Client: My target is a bacterial transcriptional regulator. The site is mostly helical and mixes greasy leucine, valine and isoleucine side chains with charged and polar ones. How does a 92-residue minibinder cover the first kind while satisfying the second?

The target sequence: MIQLTDIANALSDPNRVRLLAACLDGERCVCQLVELIDLSNASISKHLSMLKRAGLLESRKEGRWVHYRSPDAPTAMVSDAINFVKSHALNDEAILADVIKLKEIDAIEPCDLARMQREGCCVGKAMGNGQ

The starting binder: SPEFLRGIEETERQVENYPPPHRENALRALARTREAYEKIKGTGTATAKRLRAEATRLAQEAAAQPDPDKQTILIINLLATALEMERELKSQ

Computed backbone of the complex, before any changes:
Amino acid sequence: MIQLTDIANALSDPNRVRLLAACLDGERCVCQLVELIDLSNASISKHLSMLKRAGLLESRKEGRWVHYRSPDAPTAMVSDAINFVKSHALNDEAILADVIKLKEIDAIEPCDLARMQREGCCVGKAMGNGQ
Amino acid sequence: SPEFLRGIEETERQVENYPPPHRENALRALARTREAYEKIKGTGTATAKRLRAEATRLAQEAAAQPDPDKQTILIINLLATALEMERELKSQ
Repeated sequence: MIQLTDIANALSDPNRVRLLAACLDGERCVCQLVELIDLSNASISKHLSMLKRAGLLESRKEGRWVHYRSPDAPTAMVSDAINFVKSHALNDEAILADVIKLKEIDAIEPCDLARMQREGCCVGKAMGNGQ
Repeated sequence: SPEFLRGIEETERQVENYPPPHRENALRALARTREAYEKIKGTGTATAKRLRAEATRLAQEAAAQPDPDKQTILIINLLATALEMERELKSQ
């Protein structure tokens, strides 16, 4: 049972707002979100769990890897919250900077990034290890 | 650049149907994008040329997008491109 306060609590942290916004235009793997936000994998995973519990993100497992996206069939209240973030992202310098940074991160194929994270490699095939 | 201007103007007309304050936020983003585009037209760097081309493609895509939720994502991407243009102008 998702309550208004669950949504408000989920959105009360700037990193959680950034994570929600990073998934507006498509599915993101945890490795991409860790690359975007300079926090530990554990911190990112905790934030994503809180957003998922509030209904603001959905997850999909692919083997050991988890992907996050906007919900397919949100309630009216969840939809309103996502639209609130979306409309105000147009005025948010941190969210807009994230959009620019995601262009660079998206240049790394999600499968390659997820595989490299599983193998313990750095993000991106070109980041010191080559293909 | 007639393609950019047509895309922006058509998107502006469509955005008029957005509820406030979404409408005002979107119109402001489009206006900022137009201003950045006009200012960068005189810049001959490879970065400036790429950014103008990207803005043109996004403006055309936004104008052609019938779903306001998806259209808003394209407008966010346009504004991000405008910020990159502003950075390029500042570095000149």

Consultant: The binder's fourth helix lies along target K86, L90, L96, V99 and I100, while its second helix meets target S87 and N91. Nothing here is measured in a lab; both structures and outcomes are computed. Each trial is compared with the parent sequence, the best design up to that point, and mutations always refer to the binder.

Client: Take N25Q/E54K. N25 hydrogen-bonds to the target's S87 backbone and N91 and rests on L90, while E54 forms a salt bridge with target K103.

Consultant: This is predicted to be severely damaging, and no reliable binding arrangement emerges. Lysine would put like charges together, and the longer glutamine may overshoot its partners. Either could be responsible.

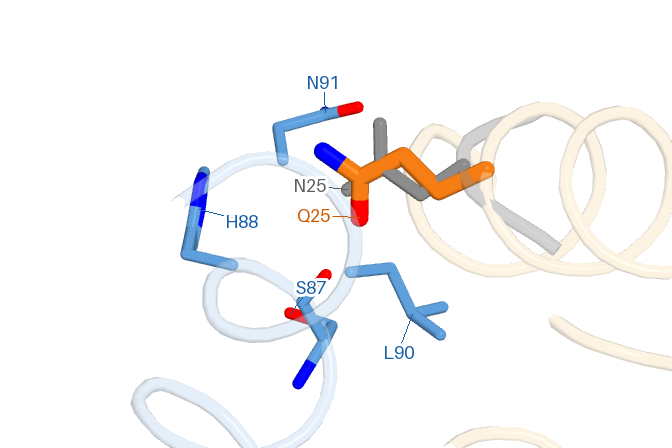
N25Q near target S87, H88, L90 and N91, with the old side chain gray, the new one orange and target residues blue. Throughout, dashed lines are the polar contacts of just the one model drawn; the text goes by what most predictions agree on, which may be fewer bonds.

Client: What about D69E/A80Q? D69 grazes target N83 and K86, and A80 sits against target V99.

Consultant: The pair is predicted to be very damaging, leaving the binder's placement uncertain. Glutamine may be too long for the space beside V99, though the change at 69 could contribute.

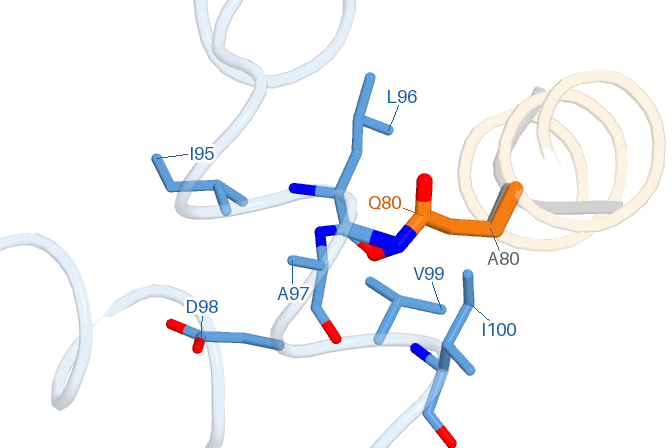
A80Q beside the target stretch from I95 to I100.

Client: And I73V/E84D? I73 contacts target D25 and K86. E84 lies against target I100 and pairs with K103.

Consultant: Shortening both is predicted to be strongly damaging. V73 touches target L24 and D25, but D84 has no lasting partner, probably for lack of reach. Binder D69 gains a salt bridge to K86, while binder R28, L79 and A80 lose their contacts with N91, L90 and V99 respectively.

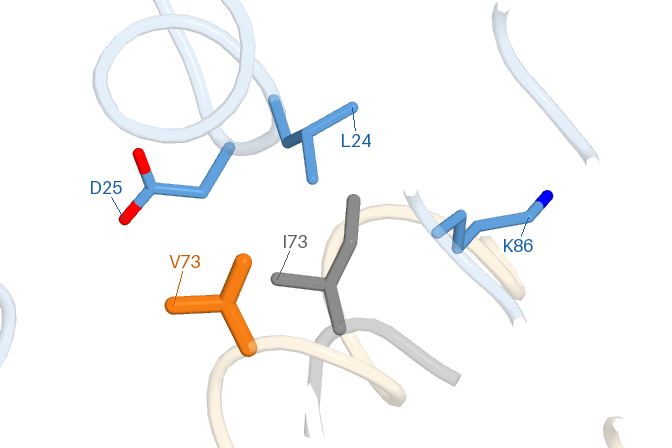
I73V with target L24, D25 and K86.

Client: Consider A26M/E84I. A26 only brushes target L90, and E84 has its contacts with I100 and K103.

Consultant: A heavily damaging effect is predicted, with no dependable complex. Isoleucine cannot form the salt bridge, and methionine may crowd the second helix; their effects cannot be separated.

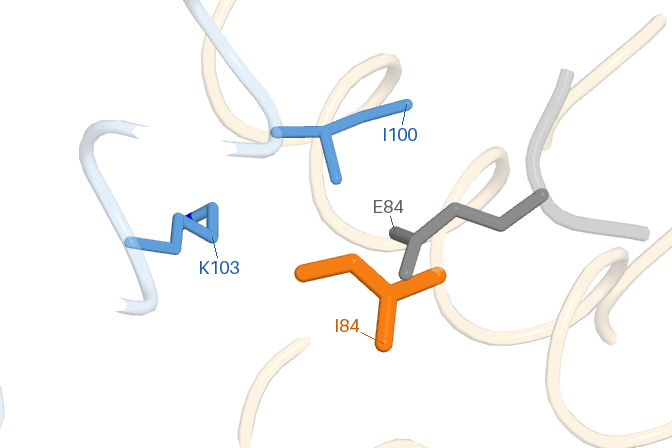
E84I with target I100 and K103.

Client: How does A80F/L83P fare? A80 meets target V99, and L83 meets target L96.

Consultant: It is predicted to be severely damaging, and the model cannot place the binder with confidence. Proline tends to break helices, while phenylalanine probably needs more room than position 80 offers.

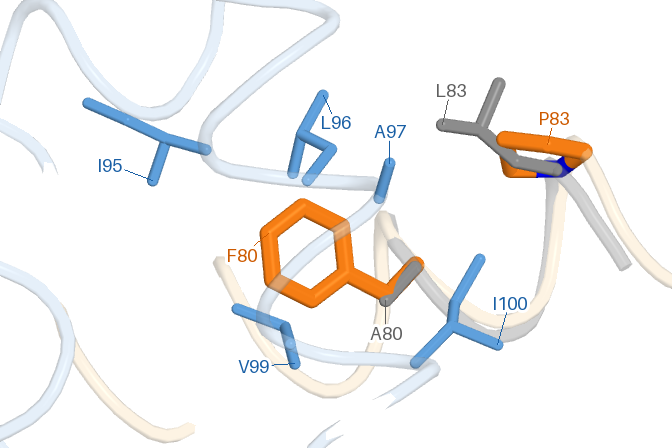
A80F/L83P laid onto the parent's pose, with target I95, L96, A97, V99 and I100.

Client: What does T72I do? The threonine lies against target K86.

Consultant: That mutation is predicted to be advantageous, so it joins the parent sequence. I72 touches both K86 and L90, plausibly because a larger nonpolar side chain suits leucine and the hydrocarbon stem of lysine. Binder H22 and N25 gain hydrogen bonds to target S87, and binder D69 gains a backbone hydrogen bond with K86, although binder I75 eases away from L90.

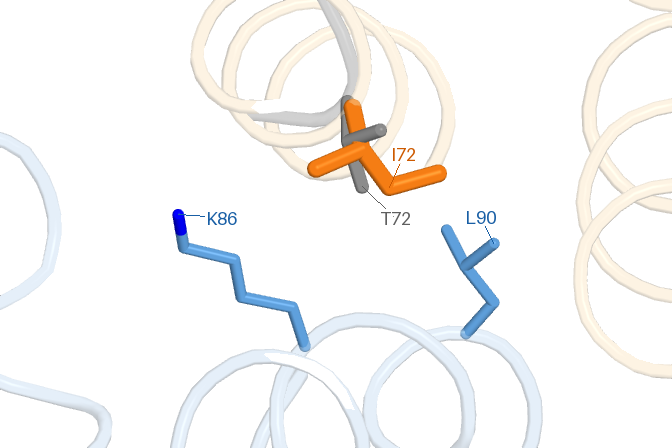
T72I with target K86 and L90.

Client: Take N77E/A80F. N77 skims target D25, V99 and K103, and A80 is against V99.

Consultant: Together they are predicted to be very damaging, with no trustworthy pose. Phenylalanine now fails without an accompanying proline, which supports crowding at 80, but glutamate might also repel target D25.

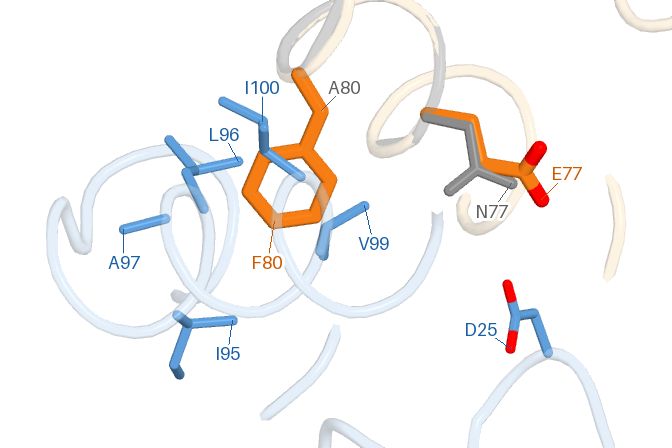
N77E/A80F laid onto the parent's pose, with target D25, I95, L96, A97, V99 and I100.

Client: And D67N? That loop aspartate has no regular contact with the target.

Consultant: It is predicted to be tolerated, with essentially no change, and the parent stays. Asparagine finds no steady partner either, so this charge seems to matter little.

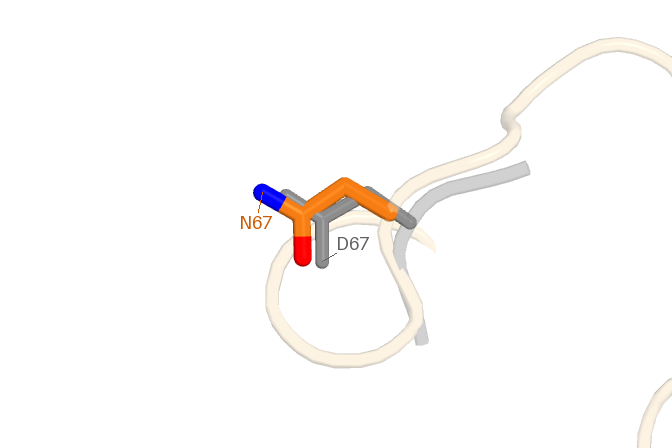
D67N, with no target residue close enough to be drawn.

Client: What about A29S/I76V? A29 is at the fringe of target L90, and I76 presses on target K86 and L90.

Consultant: These modest substitutions are predicted to be strongly damaging, and the docking becomes unreliable. Valine may underfill a central position, while serine brings a hydroxyl near a greasy surface.

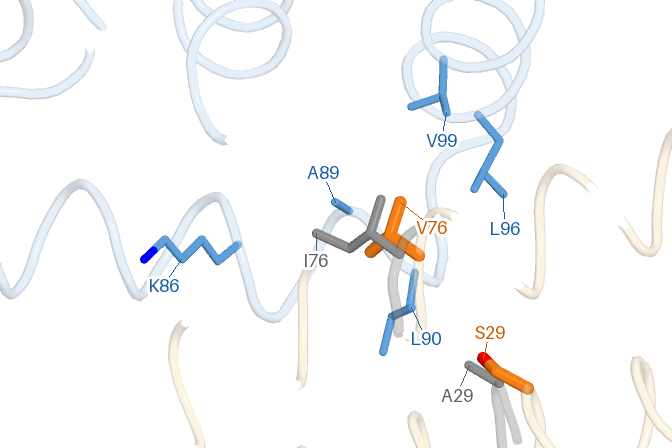
A29S/I76V with target K86, A89, L90, L96 and V99.

Client: Suppose the mutation is I73G. In this parent, I73 touches target L24, D25 and K86.

Consultant: On its own, that is predicted to be severely damaging. No convincing complex forms. Glycine removes the side chain and makes the helix more flexible, and either might undermine this end of the interface.

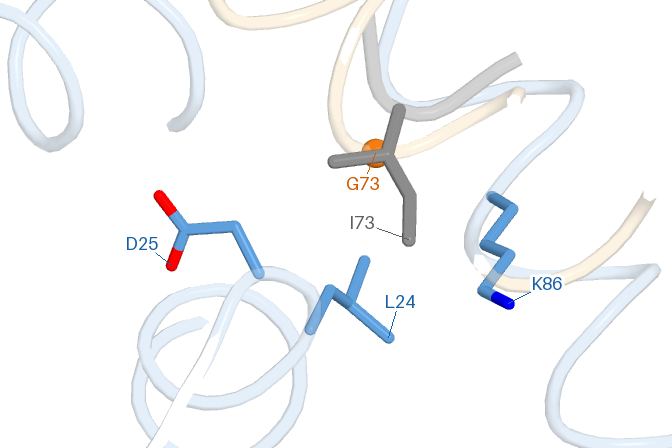
I73G with target L24, D25 and K86.

Client: How about N25S/I76V? N25 hydrogen-bonds to target S87 and N91 and touches L90, while I76 covers K86 and L90.

Consultant: The predicted effect is heavily damaging. S25 keeps only the bond to N91, and V76 keeps L90 but loses K86. Both seem too short to span their former partners. I76V has now fared badly in two pairings, which casts suspicion on it without isolating it.

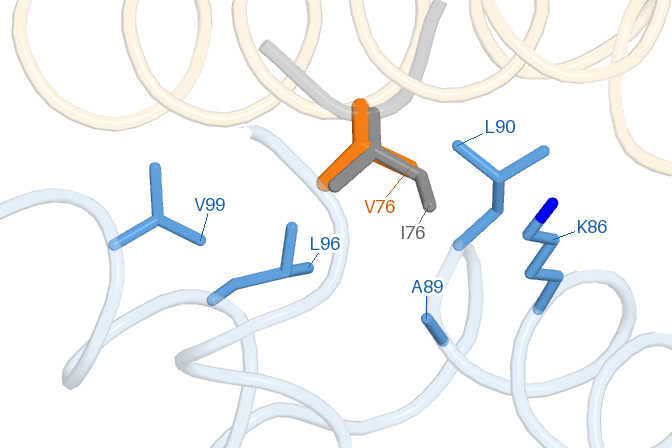
I76V with target K86, A89, L90, L96 and V99.

Client: Consider A29G/I75T. Both old residues make only glancing contact with target L90.

Consultant: This pair is predicted to be advantageous and is carried forward with T72I. G29 has no stable contact, whereas T75 settles against L90. Binder P21, I76 and L83 pick up target H88, A89 and I100 respectively, although the hydrogen bonds to S87 gained with T72I disappear. Smaller side chains may let the helices seat differently, but neither mutation can take the credit alone.

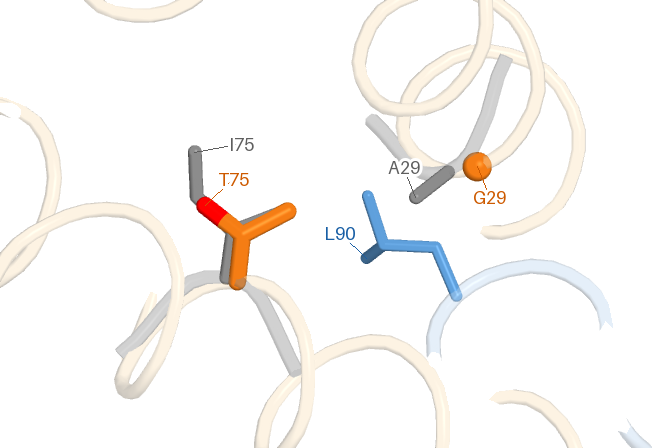
A29G/I75T with target L90.

Client: And D69H/L83G? D69 has a backbone hydrogen bond with target K86, and L83 contacts target L96 and I100.

Consultant: That is predicted to be very damaging, leaving no well-defined pose. Glycine probably uncovers the hydrophobic patch and loosens the helix, and histidine removes a negative charge near K86.

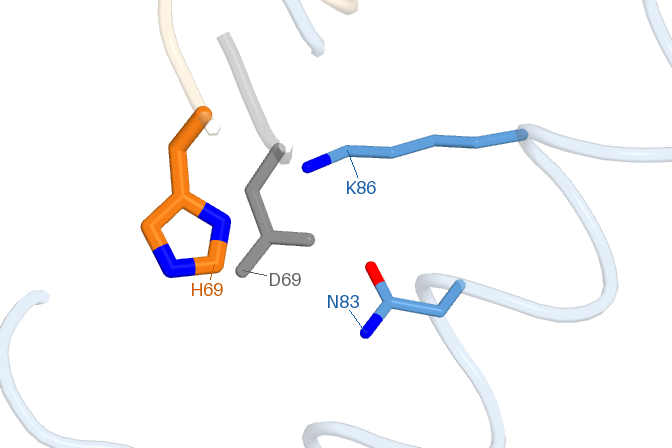
D69H/L83G laid onto the parent's pose, with target N83 and K86.

Client: What happens with N25Y? The asparagine hydrogen-bonds to the target's S87 backbone and N91, and lies against S87 and L90.

Consultant: Tyrosine is predicted to be damaging, though less drastically. It spreads across target S87, H88, L90 and N91 but makes none of those hydrogen bonds. Broader contact apparently cannot replace a well-placed amide.

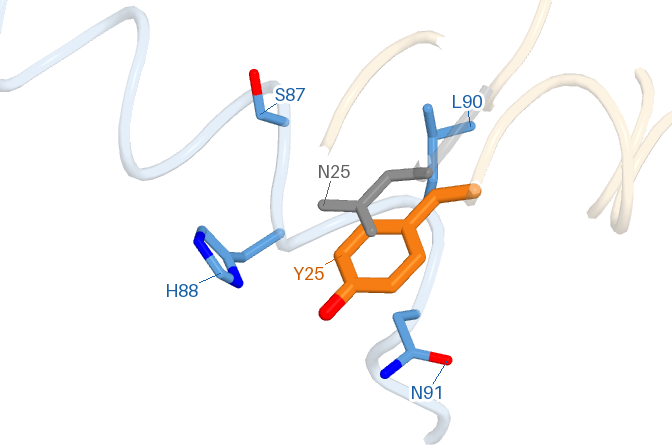
N25Y with target S87, H88, L90 and N91.

Client: Take G29A/L79A. G29 has no lasting target contact, and L79 rests on target L90 and L96.

Consultant: The combination is predicted to be advantageous and becomes the parent sequence. The restored A29 now touches L90, while A79 keeps only L96, and binder L83 adds target A97. Binder N25 now bonds to N91 through backbone, binder R28 trades its hydrogen bond with N91 for simple contact, and binder P21 leaves H88. Alanine may steady the second helix, and trimming 79 may allow a closer fit, but the two are not tested apart.

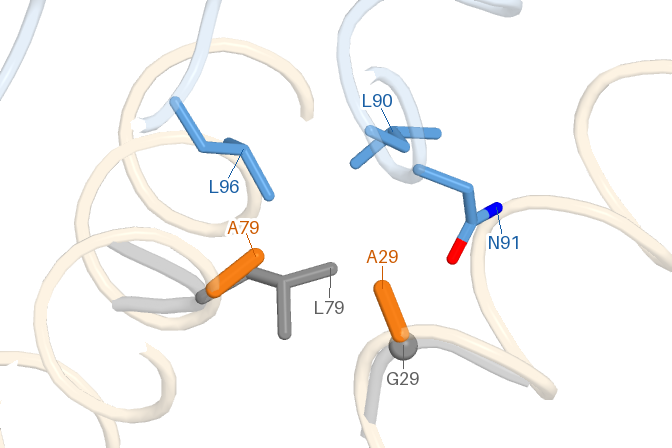
G29A/L79A with target L90, N91 and L96.

Client: What about I73D? The isoleucine currently touches target D25 and K86.

Consultant: It is predicted to be tolerated, about level with the parent, and is not kept. D73 still touches D25 and forms a salt bridge with K86, which may offset the lost nonpolar contact. Binder H22 also reaches target N83 and S87, and binder T81 hydrogen-bonds to K103.

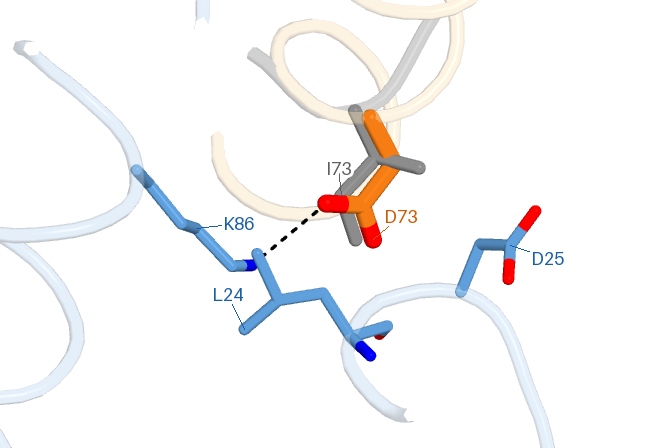
I73D with target L24, D25 and K86.

Client: And R32Y/I73K? R32 forms a salt bridge with target E93, and I73 lies by target D25 and K86.

Consultant: Here the prediction is strongly damaging, with no credible bound arrangement. Tyrosine gives up the charge pair, and lysine may be repelled by K86 despite the nearby D25. The blame could fall on either.

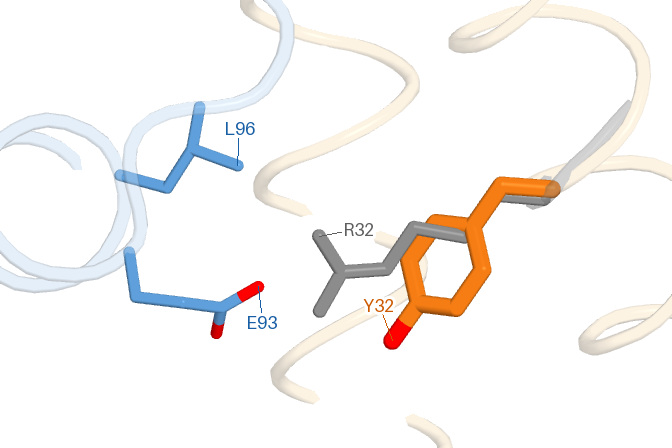
R32Y laid onto the parent's pose, with target E93 and L96.

Client: How does I73L/A80S do? I73 has those same neighbours, and A80 meets target V99.

Consultant: Both together are predicted to be tolerated, with no clear gain, so the parent stands. L73 touches target L24, D25 and K86. S80 contacts L96 and V99 and hydrogen-bonds to K103, while binder H22 gains contacts with N83 and S87. Leucine preserves the bulk at 73, and serine is probably small enough to fit at 80.

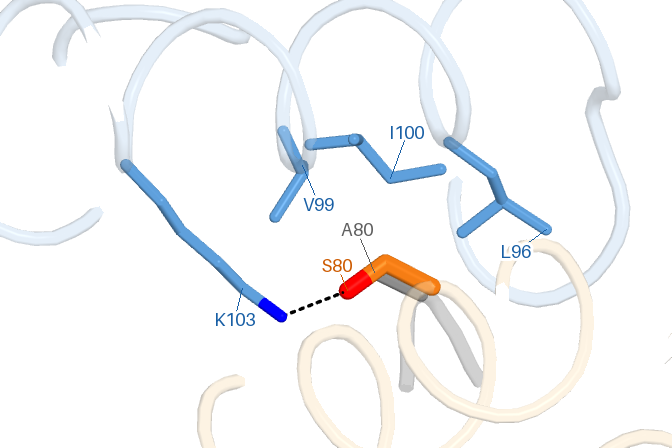
A80S with target L96, V99, I100 and K103.

Client: Which design is best overall?

Consultant: The one carrying T72I/I75T/L79A, with position 29 back at alanine. Its modelled interface is confident, and it is predicted to be far better than the start.

Its sequence: SPEFLRGIEETERQVENYPPPHRENALRALARTREAYEKIKGTGTATAKRLRAEATRLAQEAAAQPDPDKQIILTINLAATALEMERELKSQ

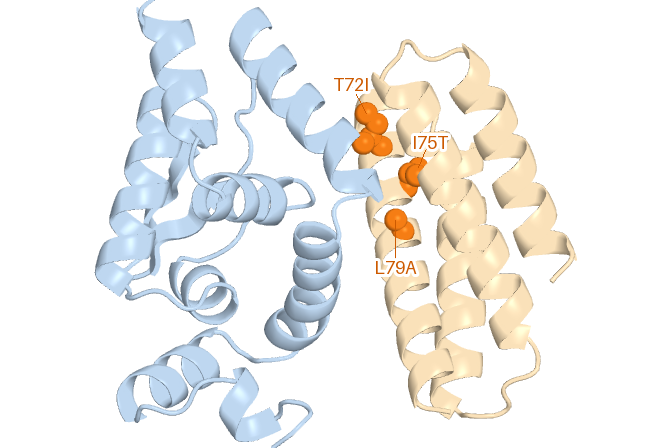
The whole final complex, with the target pale blue, the binder pale orange and side chains that differ from the start as orange spheres.

Client: So what does this target want from a binder?

Consultant: The predictions favor an intact fourth helix with substantial nonpolar side chains at selected positions: I72 against target K86, I76 across K86, A89 and L90, and L83 over L96, A97 and I100. Smaller residues suit the positions between, with A29 and T75 at target L90, A79 at L96, and alanine or serine at 80 beside V99. Position 73 accepts isoleucine, leucine or an aspartate that pairs with K86.

Around that core, they favor binder N25 hydrogen-bonding to target S87 and N91, R32 opposite target E93, and E54 and E84 opposite target K103. The clearest things to avoid are glycine at 73 and tyrosine at 25. On the weaker evidence of paired mutations, they also disfavor bulk at 80, valine at 76, proline or glycine at 83, lysine at 73, and disrupting those salt bridges.